A methionine on a helix, with two histidines and an alanine for neighbors, marked the site on our target, the phosphocarrier protein HPr from Paenibacillus.

Here was the target: MKKQFTIQNPFGLQPSPVRHITHMAKAYPLRVSLEIEGKRYDAKSLVQLLSAEAKFGDIVTVSAEEGAAAAEVVDAIGSLLTKVGPSGPAG

And here was the starting binder, a nanobody: DVQLQESGGGLVQAGGSLRLSCAASGSLLDMLLVGWWRQAPGKEREFVARIISGENAGLADSVKGRFTISIDSAENTLALQMNRLKPEDTAVYYCFALGDSAYWGQGTQVTVSS

Modelled complex:
């Protein structure tokens, strides 16, 4: 299962959004990955996702291995990527 | 930290209904996601239903049309209404909340007899 999303968080994938994505992916037993600019990152790995240094406007392909919840985990992570989050550290 | 406490599990005959409830110590509407996962003996934990940002509900294909998920904001509880239960729905059901961290409840047993 694969879908593409555009990062809508103006600060990109900084530690807080990355932590949310990893926690979400870990709730599902399926392998889940993000592909950004041709590189693949394990969605369950905080270190890998931070290394991507993804930014506002980047296109991310979210992939999950086949399974009953593959579409659901892809959509859930996509919602985190496209969510306009709360104000920065102040709010 | 958010604490989650499930209730409403039990024994029910196939075709019956059950309503699970999850009380939370923190505001469920402020969570990025709240939901229900389940684990049957010998199987991996699997997704059942969730609500994203208090608004966007999603359910596993195996429970669509039978289960309903909702938040009672006044009581700050997450509910799972389970109708037309099948033996395959037998599992421990866990409440889950995602905020600054991931929080899991201790689980409630649902047993569906044929």
């Amino acid at each position: 299962m694969k879908k593409q999303f555009t990062i809508q968080n103006p600060f990109g994938l900084q530690p807080s959004p990355v932590r949310h994505i990893t926690h979400m992916a870990k709730a599902y037993p399926l392998r889940v990955s993000l592909e950004i600019e041709g590189k693949r990152y394990d969605a369950k790995s905080l270190v890998q996702l931070l290394s991507a240094e993804a930014k506002f406007g980047d296109i991310v392909t979210v992939s999950a291995e086949e399974g009953a919840a593959a579409a659901e985990v892809v959509d859930a992570i996509g919602s985190l990527l496209t969510k306009v989050g709360p104000s920065g550290p102040a709010g | 930290d958010v604490q989650l406490q499930e209730s409403g599990g039990g024994l029910v005959q196939a075709g019956g209904s059950l309503r699970l409830s999850c009380a939370a110590s923190g505001s469920l509407l402020d969570m990025l996601l709240v939901g229900w996962w389940r684990q049957a003996p010998g199987k991996e934990r699997e997704f059942v239903a969730r609500i994203i940002s208090g608004e966007n509900a999603g359910l596993a294909d195996s429970v669509k049309g039978r289960f309903t998920i909702s938040i009672d904001s006044a009581e700050n509880t997450l509910a799972l209404q389970m109708n037309r239960l099948k033996p395959e729905d037998t599992a421990v059901y866990y409440c889950f909340a995602l905020g600054d961290s991931a929080y899991w409840g201790q689980g409630t047993q649902v047993t569906v007899s044929s």

That methionine was Met24, flanked by His20, His23 and Ala27, while another helical stretch supplied Glu72 and Ala76. Numbering runs sequentially along each chain, without an antibody scheme. A script made each candidate by editing the best design so far. However plausible they sound, the structures and binding effects you will hear about were all computed, never measured.

## Candidate 1: L98V

We began in CDR3, where L98V shortened a leucine resting against the target's His23 and Met24. The candidate was predicted to underperform the starting design by a wide margin. No reliable pose emerged, perhaps because valine could not reach far enough, and leucine stayed.

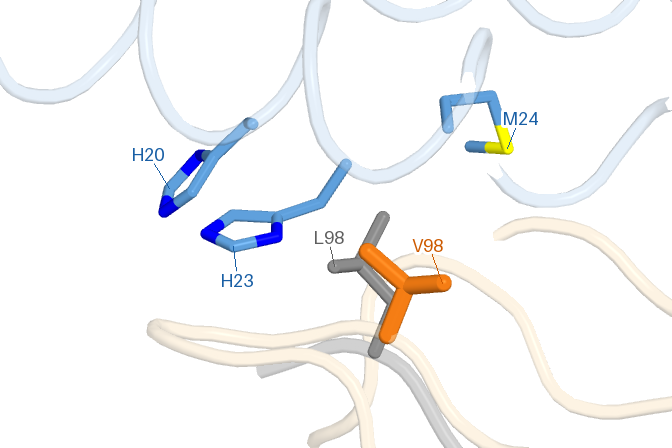
L98V beside His20, His23 and Met24, with the old side chain gray, the new one orange and target residues blue. Only one of the repeated predictions is pictured each time, with dashes for its possible hydrogen bonds; the text follows the consensus of the predictions, so the two can differ.

## Candidate 2: D100E

D100E lengthened a CDR3 aspartate that grazed the target's Arg19 and His20. Carrying it, the binder was expected to bind about as well as before. Glu100 made a backbone hydrogen bond to Arg19, apparently of little net value, and was not kept.

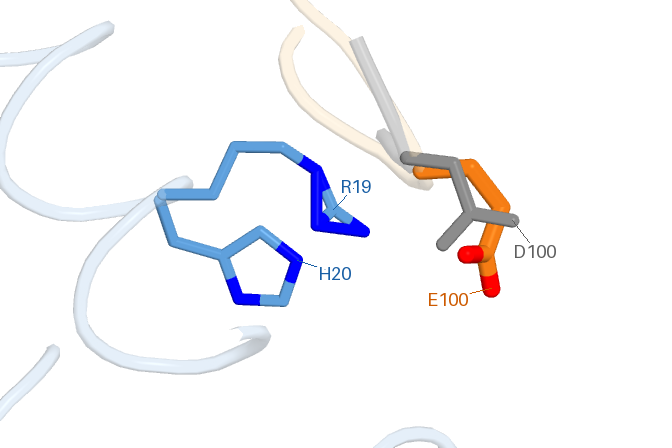
D100E with target residues Arg19 and His20.

## Candidate 3: A102D

A102D put a charge in place of a CDR3 alanine lying against the target's His23. When it was modeled, the complex was greatly destabilized. The binder had no dependable placement, suggesting that this spot could not accommodate aspartate's extra size or charge.

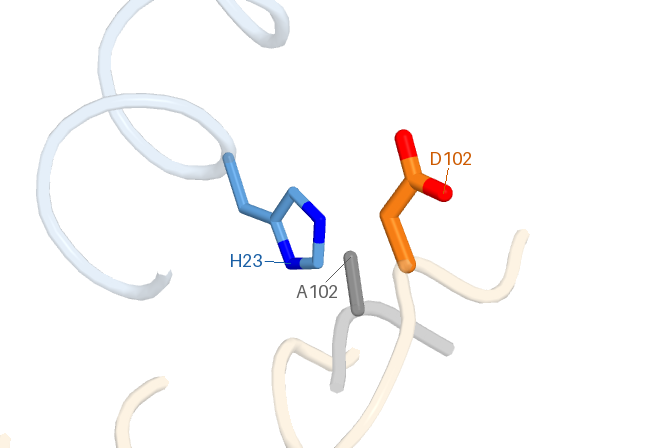
A102D beside the target's His23.

## Candidate 4: L33M

Over in CDR1, L33M replaced a leucine that contacted the target's Met24. This candidate outperformed the best design so far in the predictions and was carried forward. Met33 met the same partner, so the contacts offered no clear explanation, though a flexible, unbranched chain may have fitted more comfortably.

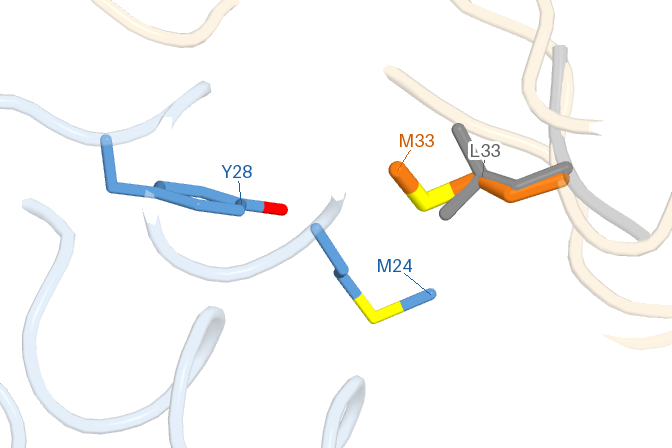
L33M with the target's Met24 and Tyr28.

## Candidate 5: A57I

A57I enlarged a CDR2 residue that had no lasting contact with the target. With it, the nanobody was predicted to be a stronger binder, and Ile57 joined Met33. Isoleucine made no lasting contact either, so any benefit was presumably indirect, perhaps through the shape of the loop.

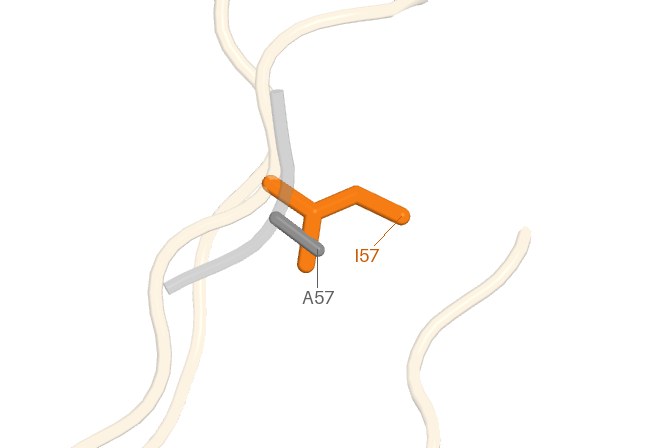
A57I, with no target residue near enough to draw.

## Candidate 6: I52H

I52H changed the CDR2 isoleucine that leaned on the target's Ala76 and Ser79. The modeled complex was severely destabilized, leaving no convincing pose. A polar, flat ring was probably a poor substitute for a branched hydrocarbon against this helix.

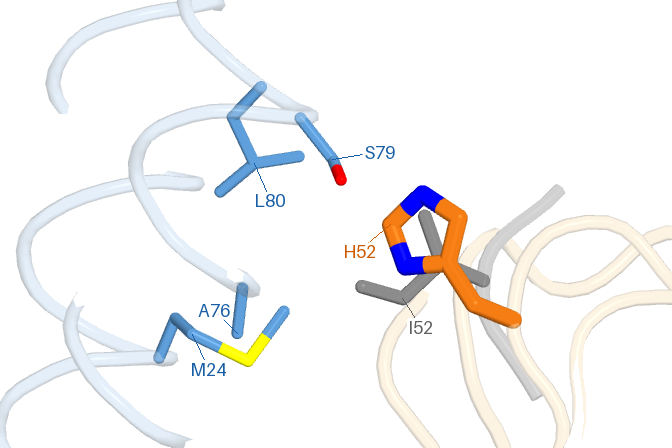
I52H among target residues Met24, Ala76, Ser79 and Leu80.

## Candidate 7: M33L

M33L restored the original leucine opposite the target's Met24, now with Ile57 present. The candidate was computed to fall far short of the best design so far. Leu33 still touched Met24, but the binder's Arg50 lost its packing against the target's Glu72. Methionine, which stayed, may therefore have helped seat the wider interface.

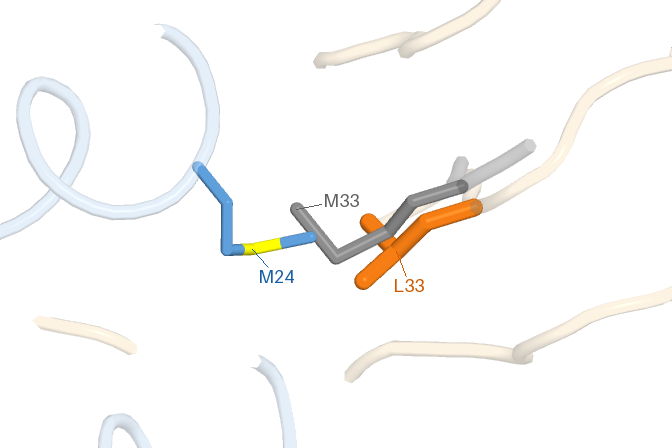
M33L beside the target's Met24.

## Candidate 8: D100N

D100N removed the charge from an aspartate that now brushed the target's Arg19 and His23. Predicted binding was essentially no different, and aspartate was retained. Asn100 held no steady contact, suggesting, as glutamate had, that this side chain mattered little.

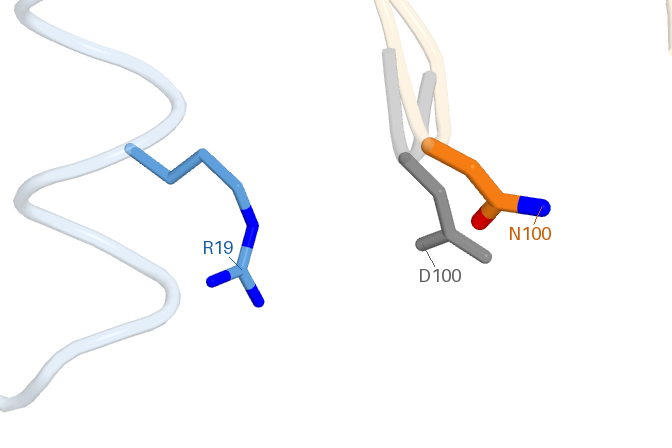
D100N near the target's Arg19.

## Candidate 9: R50Y and L98F

R50Y replaced the CDR2 arginine that formed a salt bridge with the target's Glu72, while L98F replaced the leucine nestled against its His20, His23 and Met24. Modeled together, they strongly destabilized the complex, and no trustworthy pose remained. The lost charge, the bulkier ring at 98, or both could have been responsible.

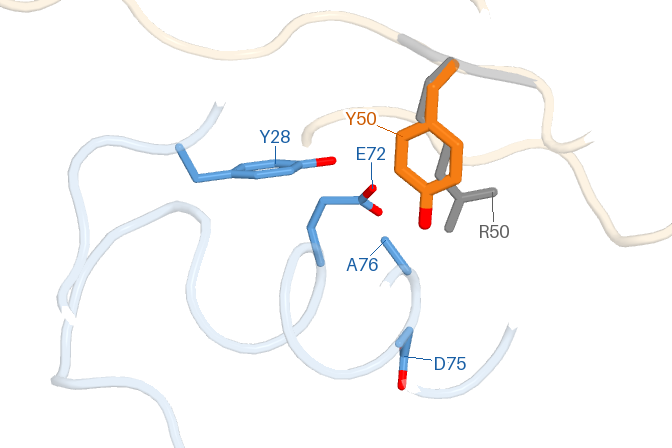
R50Y, laid onto the earlier design's pose, with target residues Tyr28, Glu72, Asp75 and Ala76.

## Candidate 10: A102Q

A102Q lengthened the alanine beside the target's His23 without adding charge. The binder was predicted to underperform the best design so far badly.

Here we could follow what moved. Gln102 only skimmed the target's His23, Lys26 and Ala27. The binder's Leu32 and Ile52 gained contact with Met24, but its framework residues Trp37 and Trp104 came away from Ala27, and Trp37 lost its hydrogen bond to that residue's backbone. The longer side chain seemed to have levered the binder out of position.

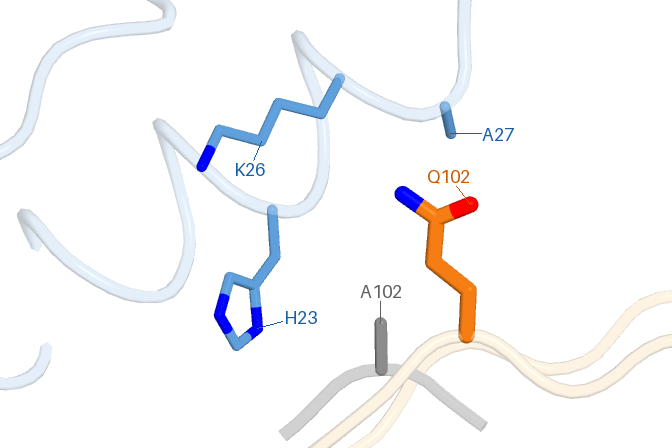
A102Q with the target's His23, Lys26 and Ala27.

## Candidate 11: L98K

L98K put lysine where leucine covered the target's His20, His23 and Met24. Carrying it, the nanobody was expected to be a much weaker binder, and it could not be placed with confidence. Lysine had the length, but burying its charged tip was probably costly.

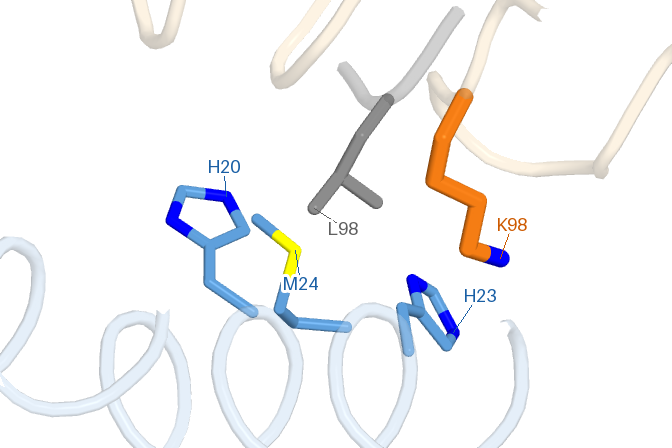
L98K facing target residues His20, His23 and Met24.

## Candidate 12: G58L and S101L

G58L in CDR2 and S101L in CDR3 changed small residues that lightly touched the target's Glu72 and His23, respectively. In the model, the complex was sharply destabilized and had no settled pose. Either leucine might have crowded the interface or distorted its loop.

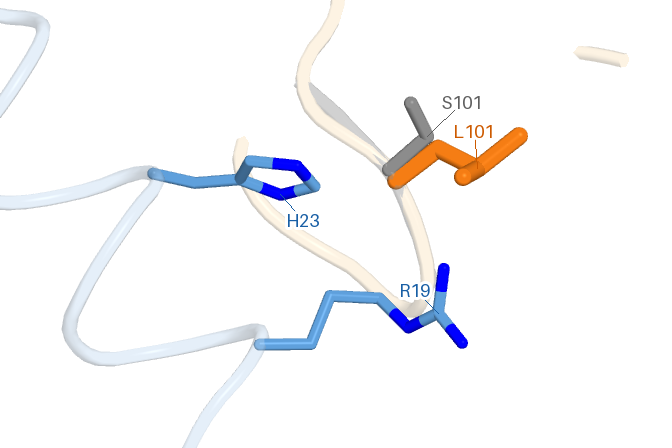
S101L near the target's Arg19 and His23.

## Candidate 13: G99A

G99A added a methyl group to the CDR3 glycine whose backbone formed a hydrogen bond with the target's His20. The candidate was predicted to outperform the best design so far and took its place. Ala99 only grazed His20 in this model, so contacts did not explain the gain. Alanine restricts backbone motion, which may have steadied the loop.

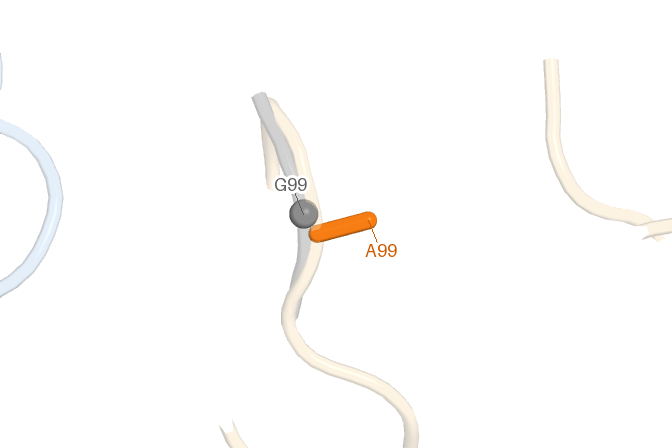
G99A, with no target residue within drawing distance.

## Candidate 14: R50S and S101R

R50S removed the arginine paired with the target's Glu72, and S101R installed one where serine brushed its His23. With both, the binder was computed to be far weaker, with no reliable pose. A charge elsewhere probably could not replace the salt bridge, though bulk at 101 may also have hurt.

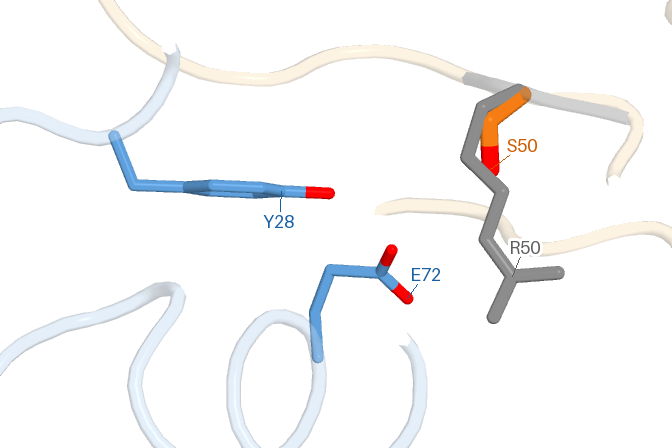
R50S, laid onto the earlier design's pose, with the target's Tyr28 and Glu72.

## Candidate 15: M33Y and A102S

M33Y and A102S altered residues sitting against the target's Met24 and His23, respectively. When they were modeled, the complex lost a great deal of stability. Tyr33 kept the Met24 contact and added a hydrogen bond to the target's Tyr28, but Ser102 scarcely met His23, and the binder's Trp37 lost its bond to the Ala27 backbone. Either edit could have disturbed the fit more than the new bond repaid.

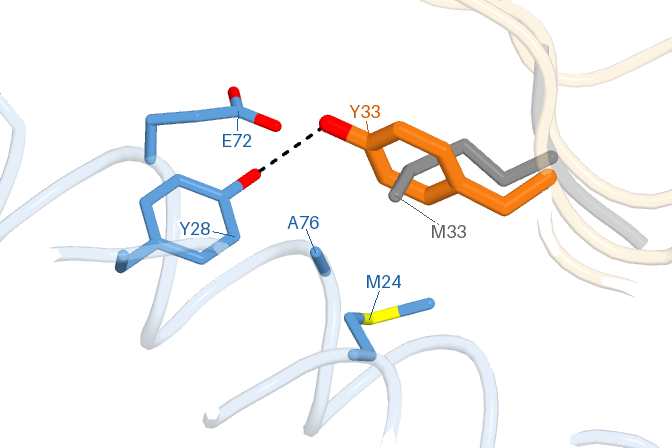
M33Y among target residues Met24, Tyr28, Glu72 and Ala76.

## Candidate 16: F96I and L98A

F96I and L98A trimmed two CDR3 side chains, the first lying on the target's Ala27 and the second on its His23 and Met24. Predicted performance dropped far below the best design so far, and the pose became uncertain. Lost hydrophobic packing was the likely cause, though the two edits could not be separated.

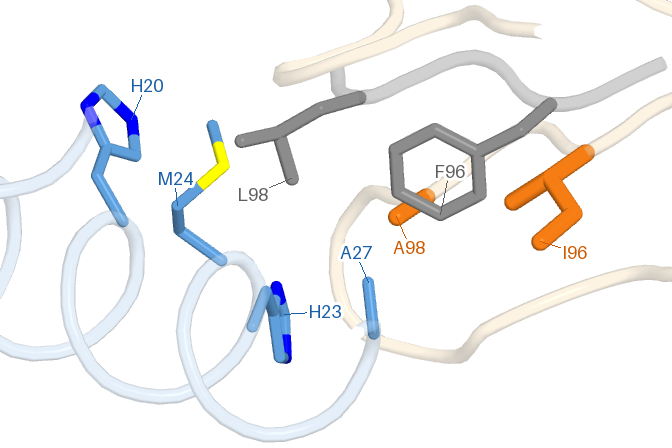
L98A and F96I with the target's His20, His23, Met24 and Ala27.

## Candidate 17: A102L

A102L offered the target's His23 a larger hydrophobic partner than alanine. Carrying it, the nanobody was expected to bind far more weakly, and no credible pose was found. With charged, polar and nonpolar replacements all faring poorly, limited room was the simplest inference.

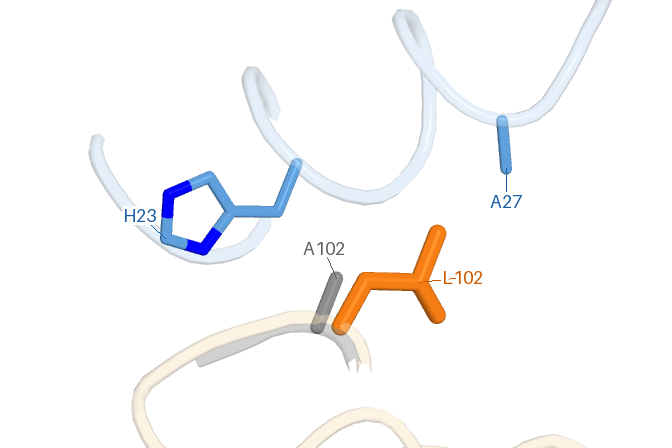
A102L beside target residues His23 and Ala27.

## Candidate 18: L28I and L32V

In CDR1, L28I changed a residue with no persistent target contact, and L32V shortened one that rested on the target's His20 and Lys83. The modeled complex was stabilized, and both edits were kept. Val32 held on to His20 but not Lys83. The binder's Leu98 regained contact with His20, while its Ile52 left the target's Ser79. The binder may have settled a little differently, but neither edit could be credited alone.

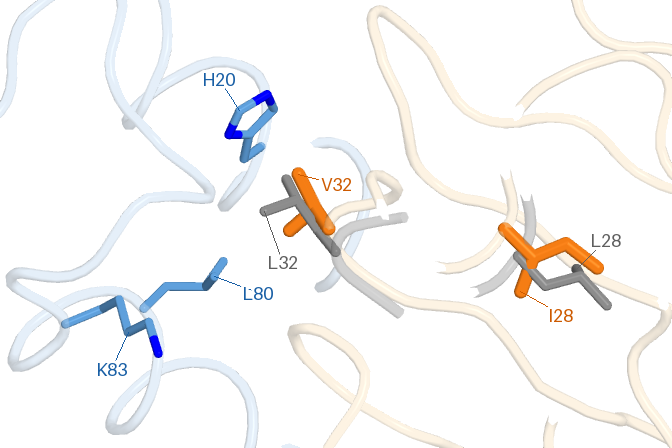
L32V and L28I with the target's His20, Leu80 and Lys83.

That candidate was the best overall. It carried L28I, L32V, L33M, A57I and G99A, and was predicted to bind far better than the start, with a confidently modeled interface.

Here was its sequence: DVQLQESGGGLVQAGGSLRLSCAASGSILDMVMVGWWRQAPGKEREFVARIISGENIGLADSVKGRFTISIDSAENTLALQMNRLKPEDTAVYYCFALADSAYWGQGTQVTVSS

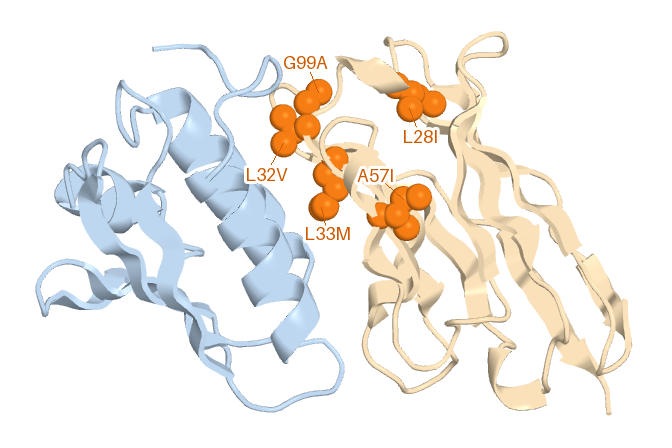
The whole final complex, with the target pale blue, the binder pale orange and side chains that differ from the start as orange spheres.

So what did this target want from a binder? The predictions favored closely fitted nonpolar side chains over its His20, His23 and Met24: leucine at binder position 98, methionine at 33 and a small alanine at 102, with Val32 alongside. The binder's Trp37, Phe96 and Trp104 gathered around the target's Ala27, with Trp37 bonded to its backbone. Nearby, the binder's Phe47 lay on Tyr28 and Glu72, its Ile52 spanned Met24 and Ala76, and its Arg50 supplied the positive charge for Glu72, although that arginine was only ever replaced alongside another edit.

The predictions also favored alanine at 99 and isoleucine at 57, and were indifferent to conservative edits at 100. They argued against shortening or charging residue 98, enlarging 102, putting histidine at 52, or accepting new contacts at the price of the hydrogen bond between the binder's Trp37 and the target's Ala27.